Minibinder design against Escherichia coli KpsF

The target is the SIS domain of arabinose 5-phosphate isomerase KpsF from Escherichia coli O6:H1.

Target sequence: VLNLIMNCKGHVILSGMGKSGHVGRKISATLASTGTPSFFIHPAEAFHGDLGMITPYDLLILISASGETDEILKLVPSLKNFGNRIIAITNNGNSTLAKNADAVLELHMANETCPNNLAPTTSTTLTMAIGDALAIAMIHQRKF

Starting binder: DERVRIAAEAFEAGLLRLKREGLFPEAAPSLMRAIIQLFDDLSADDMREVFERAGEAIPLSPEDRREFRRSAREVLREYERRR

A model of the two together, with the target as the first chain:
């Protein structure tokens, strides 16, 4: 996964719906603030002009816990047609999103008890932690 | 090894977030598995060193450190078996 991000010649573009969108915006801001060109595209608004901001050199990181989020899946055909590489961040490595991505970062949640009735906060926090890790890794890779 | 050092610092940053959000040690194994996927060019021995360095860098209670080490052994055993 990291090698795809390091080889990106353009922007690292994050996208996601709802809470995944919130996380995606935070990750893109962290990357940009630490020297990795990055921005966020809201998937529901992409077809209103935001797809024009994407160049063939950009890398897409698509966040979907289920890997079946319709608005995210609607982006995939256009991105593949443009030749963009896709990284999926998902809880389900067998999902539609994961099967169509060039690389998958599968979140292996230890979901053995009932604490999950309060929403998937653990999943979003784990994804934020991964974003922090990625930002640090990219800082070191940019050093001479 | 520089890649091991980079991975350890990246893992430390993620662990600190988990601690701040009250998800340590519950989410640590999940982050370990994510780090393996992120740095997929490291050997199991290299990844063991990554986990050890990051764990020593973070202040943990004796109970949490014991659980962290147990989780690391489990995750690394999984990684070695799948190779």
């Amino acid at each position: 996964v990291l090698n795809l991000i390091m080889n990106c010649k353009g922007h690292v573009i994050l996208s996601g719906m709802g809470k995944s969108g919130h996380v995606g915006r935070k990750i893109s801001a962290t990357l940009a603030s630490t020297g990795t060109p990055s921005f966020f595209i809201h998937p529901a608004e992409a077809f209103h002009g935001d797809l024009g901001m994407i160049t063939p050199y950009d890398l897409l990181i698509l966040i979907s816990a289920s890997g079946e989020t319709d608005e995210i899946l609607k982006l995939v055909p256009s991105l593949k047609n443009f030749g963009n590489r896709i990284i999926a961040i998902t809880n389900n490595g067998n999902s539609t999103l994961a099967k169509n991505a060039d690389a998958v970062l599968e979140l292996h949640m230890a979901n053995e008890t009932c604490p999950n009735n309060l929403a998937p906060t653990t999943s979003t926090t784990l994804t934020m932690a991964i974003g922090d890790a990625l930002a640090i890794a990219m800082i070191h890779q940019r050093k001479f | 090894d520089e890649r091991v050092r980079i991975a350890a610092e990246a893992f430390e940053a993620g662990l600190l977030r988990l601690k701040r959000e009250g998800l340590f040690p519950e989410a640590a194994p999940s982050l370990m598995r994510a780090i393996i996927q992120l740095f997929d060019d490291l050997s199991a021995d290299d990844m063991r060193e990554v986990f050890e360095r990051a764990g020593e860098a973070i202040p943990l209670s004796p109970e949490d450190r014991r659980e962290f080490r147990r989780s690391a052994r489990e995750v690394l055993r999984e990684y070695e078996r799948r190779r």

All structures and binding effects here are computed estimates that only experiments could confirm.

1. The first mutant of the starting template is Ala10→Ser + Glu12→Ala + Ser30→Pro. Binder Ala10 touches target Ala133 and Ile136, Glu12 has no lasting partner, and Ser30 touches target Leu126 and hydrogen-bonds to the His108 backbone. The predicted classification is affinity-neutral, so the template stays. Ser10 gains hydrogen bonds to the target backbone at Ala133 and Ala137 while Pro30 forfeits the His108 bond, changes that may cancel.

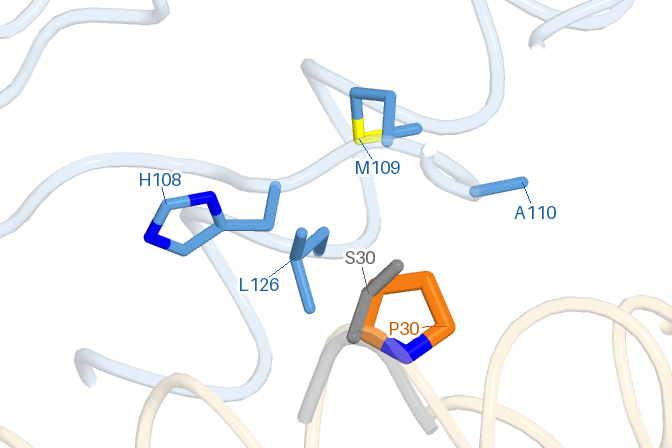
Ser30→Pro near target His108 and Leu126, with the old side chain gray, the new one orange and target residues blue. Dashes in these pictures mark polar contacts in a single prediction; the text counts only contacts that most of the models share.

2. Ala13→Asn + Glu21→His + Gln37→Asn replaces residues touching target Asp132, Thr125 and Leu105, respectively; Gln37 also hydrogen-bonds to the target's Glu106 backbone. The mutant is predicted to be a far worse binder than the template. Asn13 bonds to target Asp132, but His21 and Asn37 only graze the surface. Asparagine is probably too short to reproduce glutamine's bond.

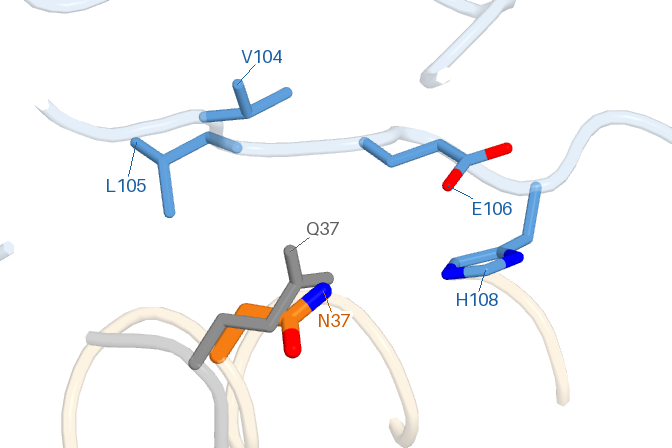
Gln37→Asn near target Leu105 and Glu106.

3. In Arg17→Leu + Ser30→Val + Arg33→Tyr, the outgoing Arg17 forms a salt bridge with target Asp132, and the others contact target His108. Against the template, the mutant likely loses slightly on predicted binding. Val30 nestles against target Leu107 through Met109 and Leu126, and Tyr33 bonds to target Thr113, perhaps partly repaying the lost salt bridge.

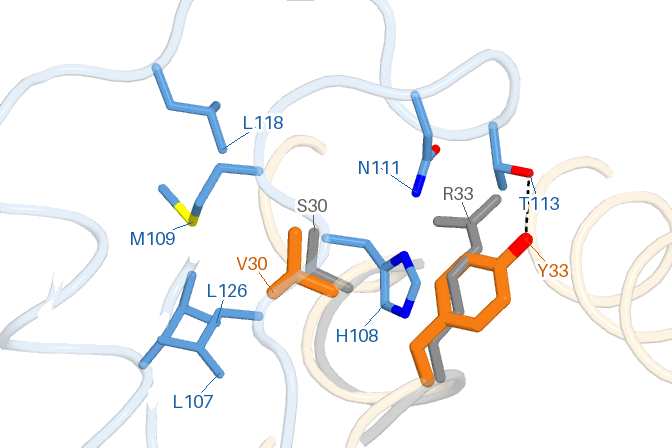
Ser30→Val + Arg33→Tyr near target His108, Met109, Thr113 and Leu126.

4. Arg17→Leu + Gln37→Leu + Leu38→Tyr alters the partners of target Asp132 and Glu106, plus Leu38, which lies against target Val1, Leu2 and Leu134. In this binder, the swaps are expected to impair binding severely. No reliable complex emerges to explain why. Leu37 lacks a hydrogen-bonding side chain, and Tyr38 may be too bulky.

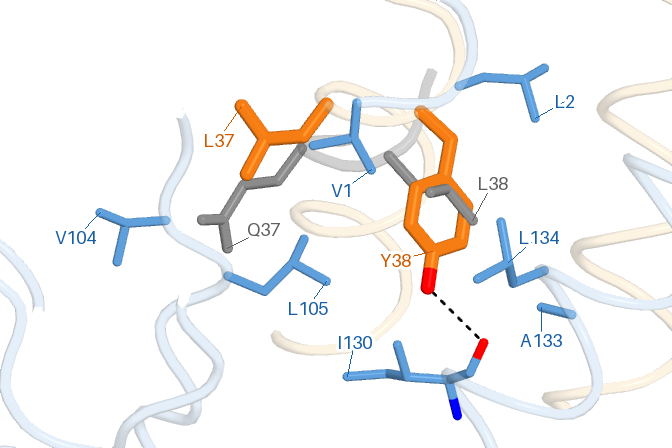
Leu38→Tyr + Gln37→Leu with target Val1, Leu2, Leu105 and Leu134.

5. Arg3→Val + Ile6→His + Arg33→Ala changes Arg3, which skims the target, Ile6, against target Ala137 and His140, and Arg33, against target His108. Should these swaps be adopted, the target is predicted to be held about equally tightly; the template stays. His6 meets target His140 and Phe144, while Val3 and Ala33 lack stable contacts, suggesting neither arginine is essential.

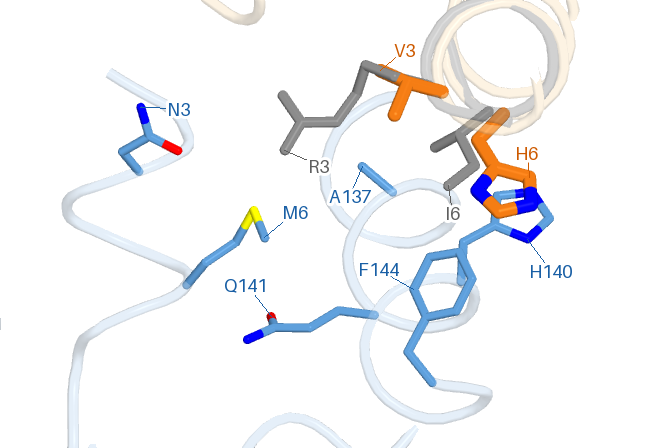
Ile6→His + Arg3→Val near target Ala137, His140 and Phe144.

6. Arg17→Leu + Gln37→Tyr + Phe39→Tyr replaces the partners of target Asp132 and Glu106, along with Phe39, which rests on target Leu2 and Ala137. Computed binding afterward is far weaker. The binder cannot be placed with confidence. Since mutant 3 carries Leu17 at little overall cost, the tyrosines are the likelier cause.

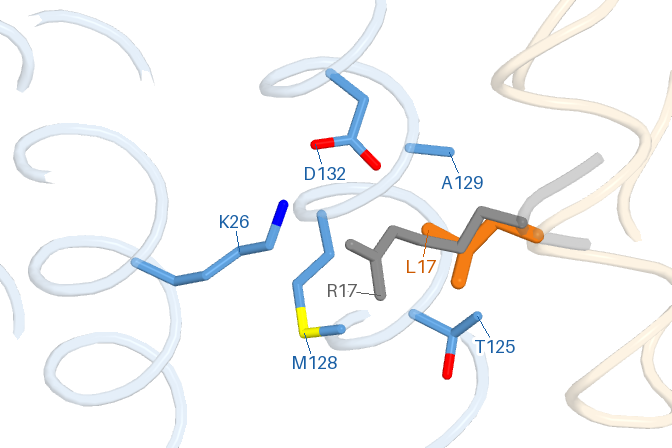
Arg17→Leu with target Met128, Ala129 and Asp132.

7. This mutant is Ile6→Asn + Ala34→Ile + Gln37→Asn, at positions touching target His140, Ile130 and Glu106, respectively. Its predicted classification is affinity-reducing. Asn6 bonds to target His140 but leaves Ala137, and Ile34 adds target Leu107 and Leu126. Asn37 again loses the backbone bond, which may outweigh the added packing.

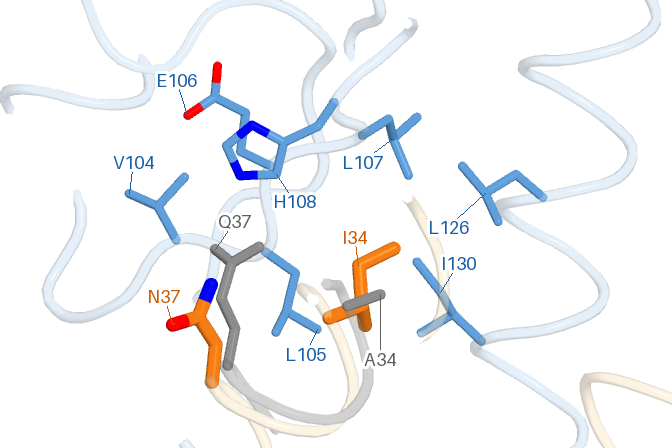
Ala34→Ile + Gln37→Asn near target Glu106, Leu107 and Ile130.

8. Ile6→Met + Glu9→Asp + Ala10→Ser changes residues lining the target helix from Ala133 to His140. The mutant is predicted to be a better binder and becomes the template. Met6 retains isoleucine's contacts, Asp9 adds packing to the hydrogen bond with target His140, and Ser10 bonds to the target backbone at Ala133 and Ala137. A small hydroxyl plausibly suits this close approach, though no swap is isolated.

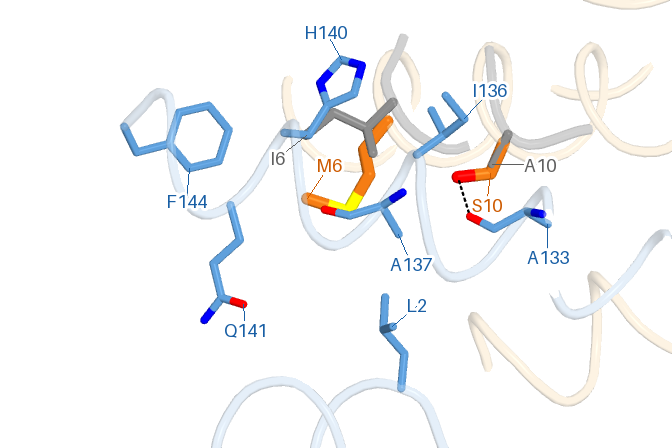
Ile6→Met + Ala10→Ser near target Ala133, Ala137 and His140.

9. Arg5→Tyr + Ser10→Leu + Leu18→His replaces that backbone-bonding serine, plus residues brushing target His140 (Arg5) and target Thr125 and Ala129 (Leu18). Against the template, it likely loses heavily on predicted binding. No dependable bound arrangement is found; leucine may be too large for serine's space.

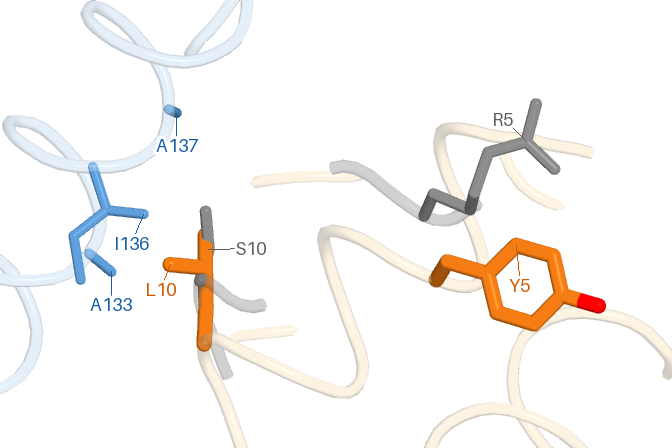
Ser10→Leu + Arg5→Tyr with target Ala133, Ile136 and Ala137.

10. In Glu2→Arg + Ser30→Pro + Ala44→Pro, Glu2 grazes target Phe144, Ser30 bonds to target His108, and Ala44 has no regular contact. Introduced together, the swaps improve predicted binding and enter the template. Arg2 lies against target Phe144, and Pro30 against target Met109 and Leu126. Arginine pairs well with aromatic rings and proline offers nonpolar surface, so either may contribute.

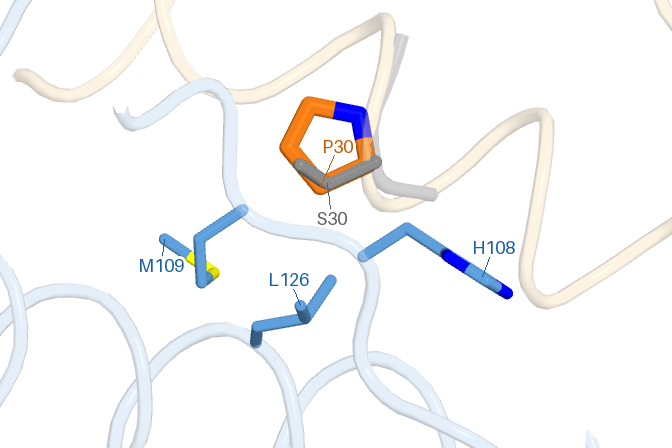
Ser30→Pro near target His108, Met109 and Leu126.

11. Ser10→Val + Pro30→Ser + Leu38→Val affects contacts with target Ala133, Met109 and Leu2, respectively. Should it be adopted, the target is expected to be held far more weakly. Val10 loses serine's hydrogen bonds, and Ser30 trades packing for the target His108 bond. Val38 keeps a backbone bond to target Leu2 but shifts its packing to target Leu105 and Leu134. Any of these could be responsible.

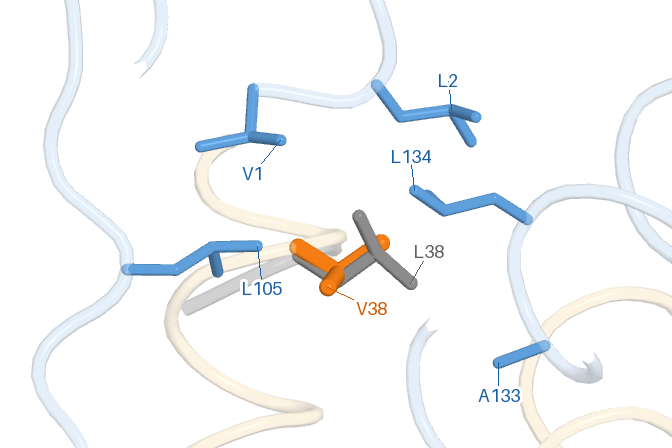
Leu38→Val near target Val1, Leu2, Leu105 and Leu134.

12. Met6→Phe + Ala13→Asn + Gln37→Tyr replaces neighbors of target Ala137, Asp132 and Glu106, respectively. Modelled binding afterward is much weaker. Phe6 retains only target His140, Asn13 skims target Ile136, and Tyr37 touches target Leu105 without the Glu106 bond. The larger side chains probably fit poorly.

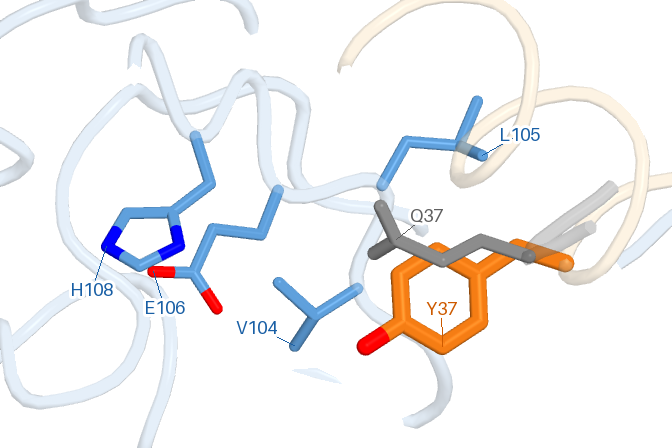
Gln37→Tyr near target Leu105 and Glu106.

13. This mutant is Ala13→Asn + Glu21→Thr + Asp41→Gln. Ala13 touches target Asp132, Glu21 touches target Thr125, and Asp41 has no persistent partner. The predicted classification is strongly affinity-reducing. Asn13 bonds to target Asp132 and presses on Ile136, Thr21 makes only glancing contact, and binder Arg2, Met6 and Asp9 each lose a packing partner. Asparagine may displace the binder's first helix.

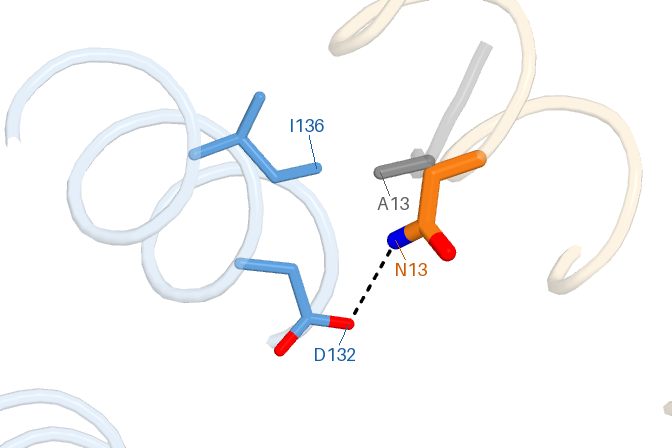
Ala13→Asn near target Asp132 and Ile136.

14. Arg3→Gly + Met6→Ile + Ser10→Ala removes an arginine brushing target Asn3 and Met6, and restores starting residues facing target His140 and Ala133. The mutant is a worse predicted binder than the template. Ile6 keeps methionine's contacts, but Ala10 loses the backbone bonds. That loss may matter, as may glycine's tendency to loosen helices.

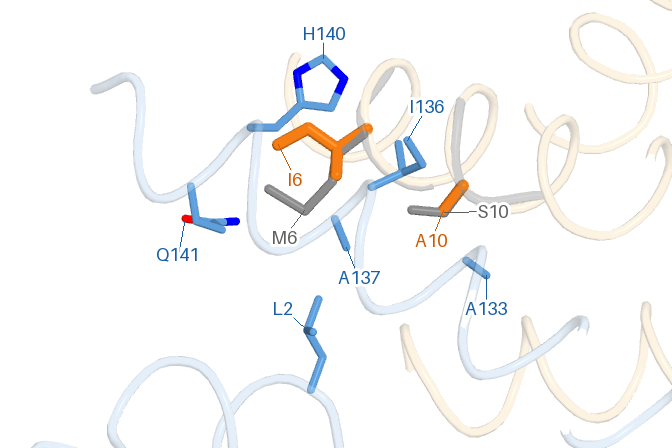
Met6→Ile + Ser10→Ala near target Ala133, Ala137 and His140.

15. Asp9→Glu + Arg33→Tyr + Asp40→Pro changes the partners of target His140, His108 and the Val1 backbone, respectively. It likely ties on predicted binding, and the template stays. Glu9 preserves aspartate's contacts, Tyr33 moves to target Met109 and Ala110, and Pro40 loses the hydrogen bond. Binder Gln37 loses packing but keeps its bond, hinting that the bond matters more.

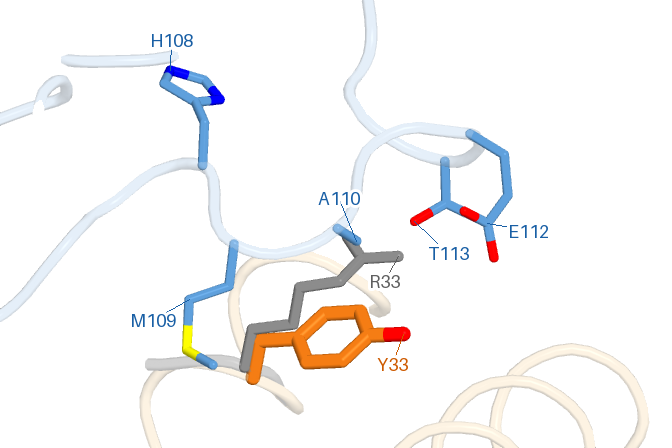
Arg33→Tyr near target His108, Met109 and Ala110.

16. In Gly14→Ala + Ala27→Leu + Pro29→Arg, Gly14 and Ala27 scarcely reach target Ala129 and Thr122, respectively, and Pro29 has no consistent contact. Together the swaps slightly improve predicted binding and are kept. Ala14 settles against target Ala129, Leu27 spans target Met109, Thr122 and Thr125, and Arg29 only brushes target Glu112. Filling gaps with nonpolar side chains probably helps.

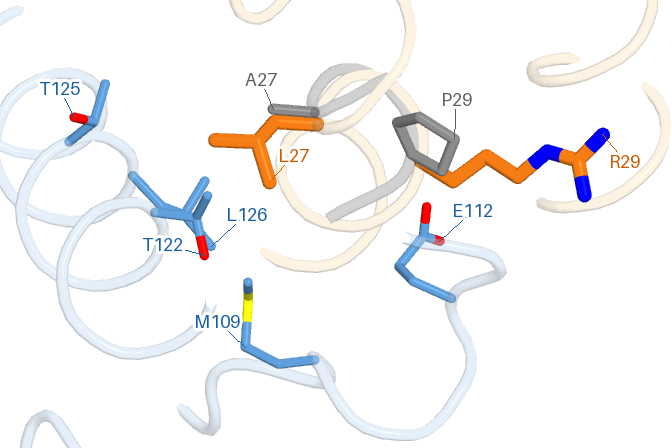
Ala27→Leu + Pro29→Arg near target Met109, Glu112, Thr122 and Thr125.

Mutant 16 is the best design overall, predicted to bind far better than the start. It accumulates the swaps of mutants 8, 10 and 16.

Final sequence: DRRVRMAADSFEAALLRLKREGLFPELARPLMRAIIQLFDDLSPDDMREVFERAGEAIPLSPEDRREFRRSAREVLREYERRR

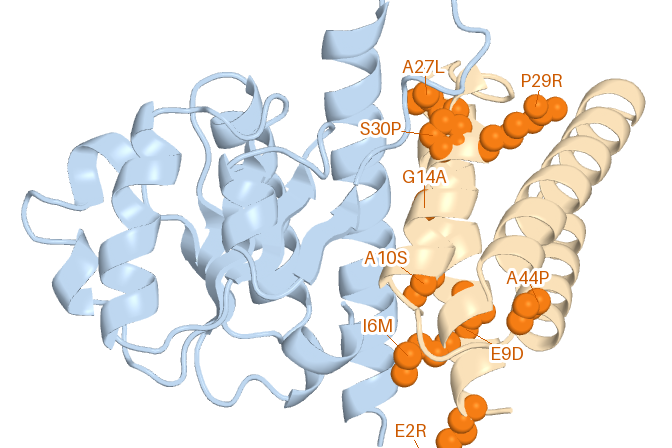
The whole final complex, with the target pale blue, the binder pale orange and side chains differing from the start as orange spheres.

Along the target helix from Thr125 to His140, the predictions favor small binder residues: Ser10 for backbone hydrogen bonds, and alanine at 13 and 14. Around them, binder Met6 supplies nonpolar packing, an acidic residue at 9 bonds to target His140, Arg17 pairs with target Asp132, and Glu21 bonds to target Thr125.

In and just beyond the binder's second helix, they favor nonpolar Leu27, Leu31, Ala34, Leu38 and Phe39, with Gln37 reaching the target's Glu106 backbone. Binder positions 30 and 33 appear more tolerant. The predictions argue against replacing Gln37 or Leu38, putting asparagine at 13, or putting valine or leucine at 10, although each of these swaps is seen only alongside others.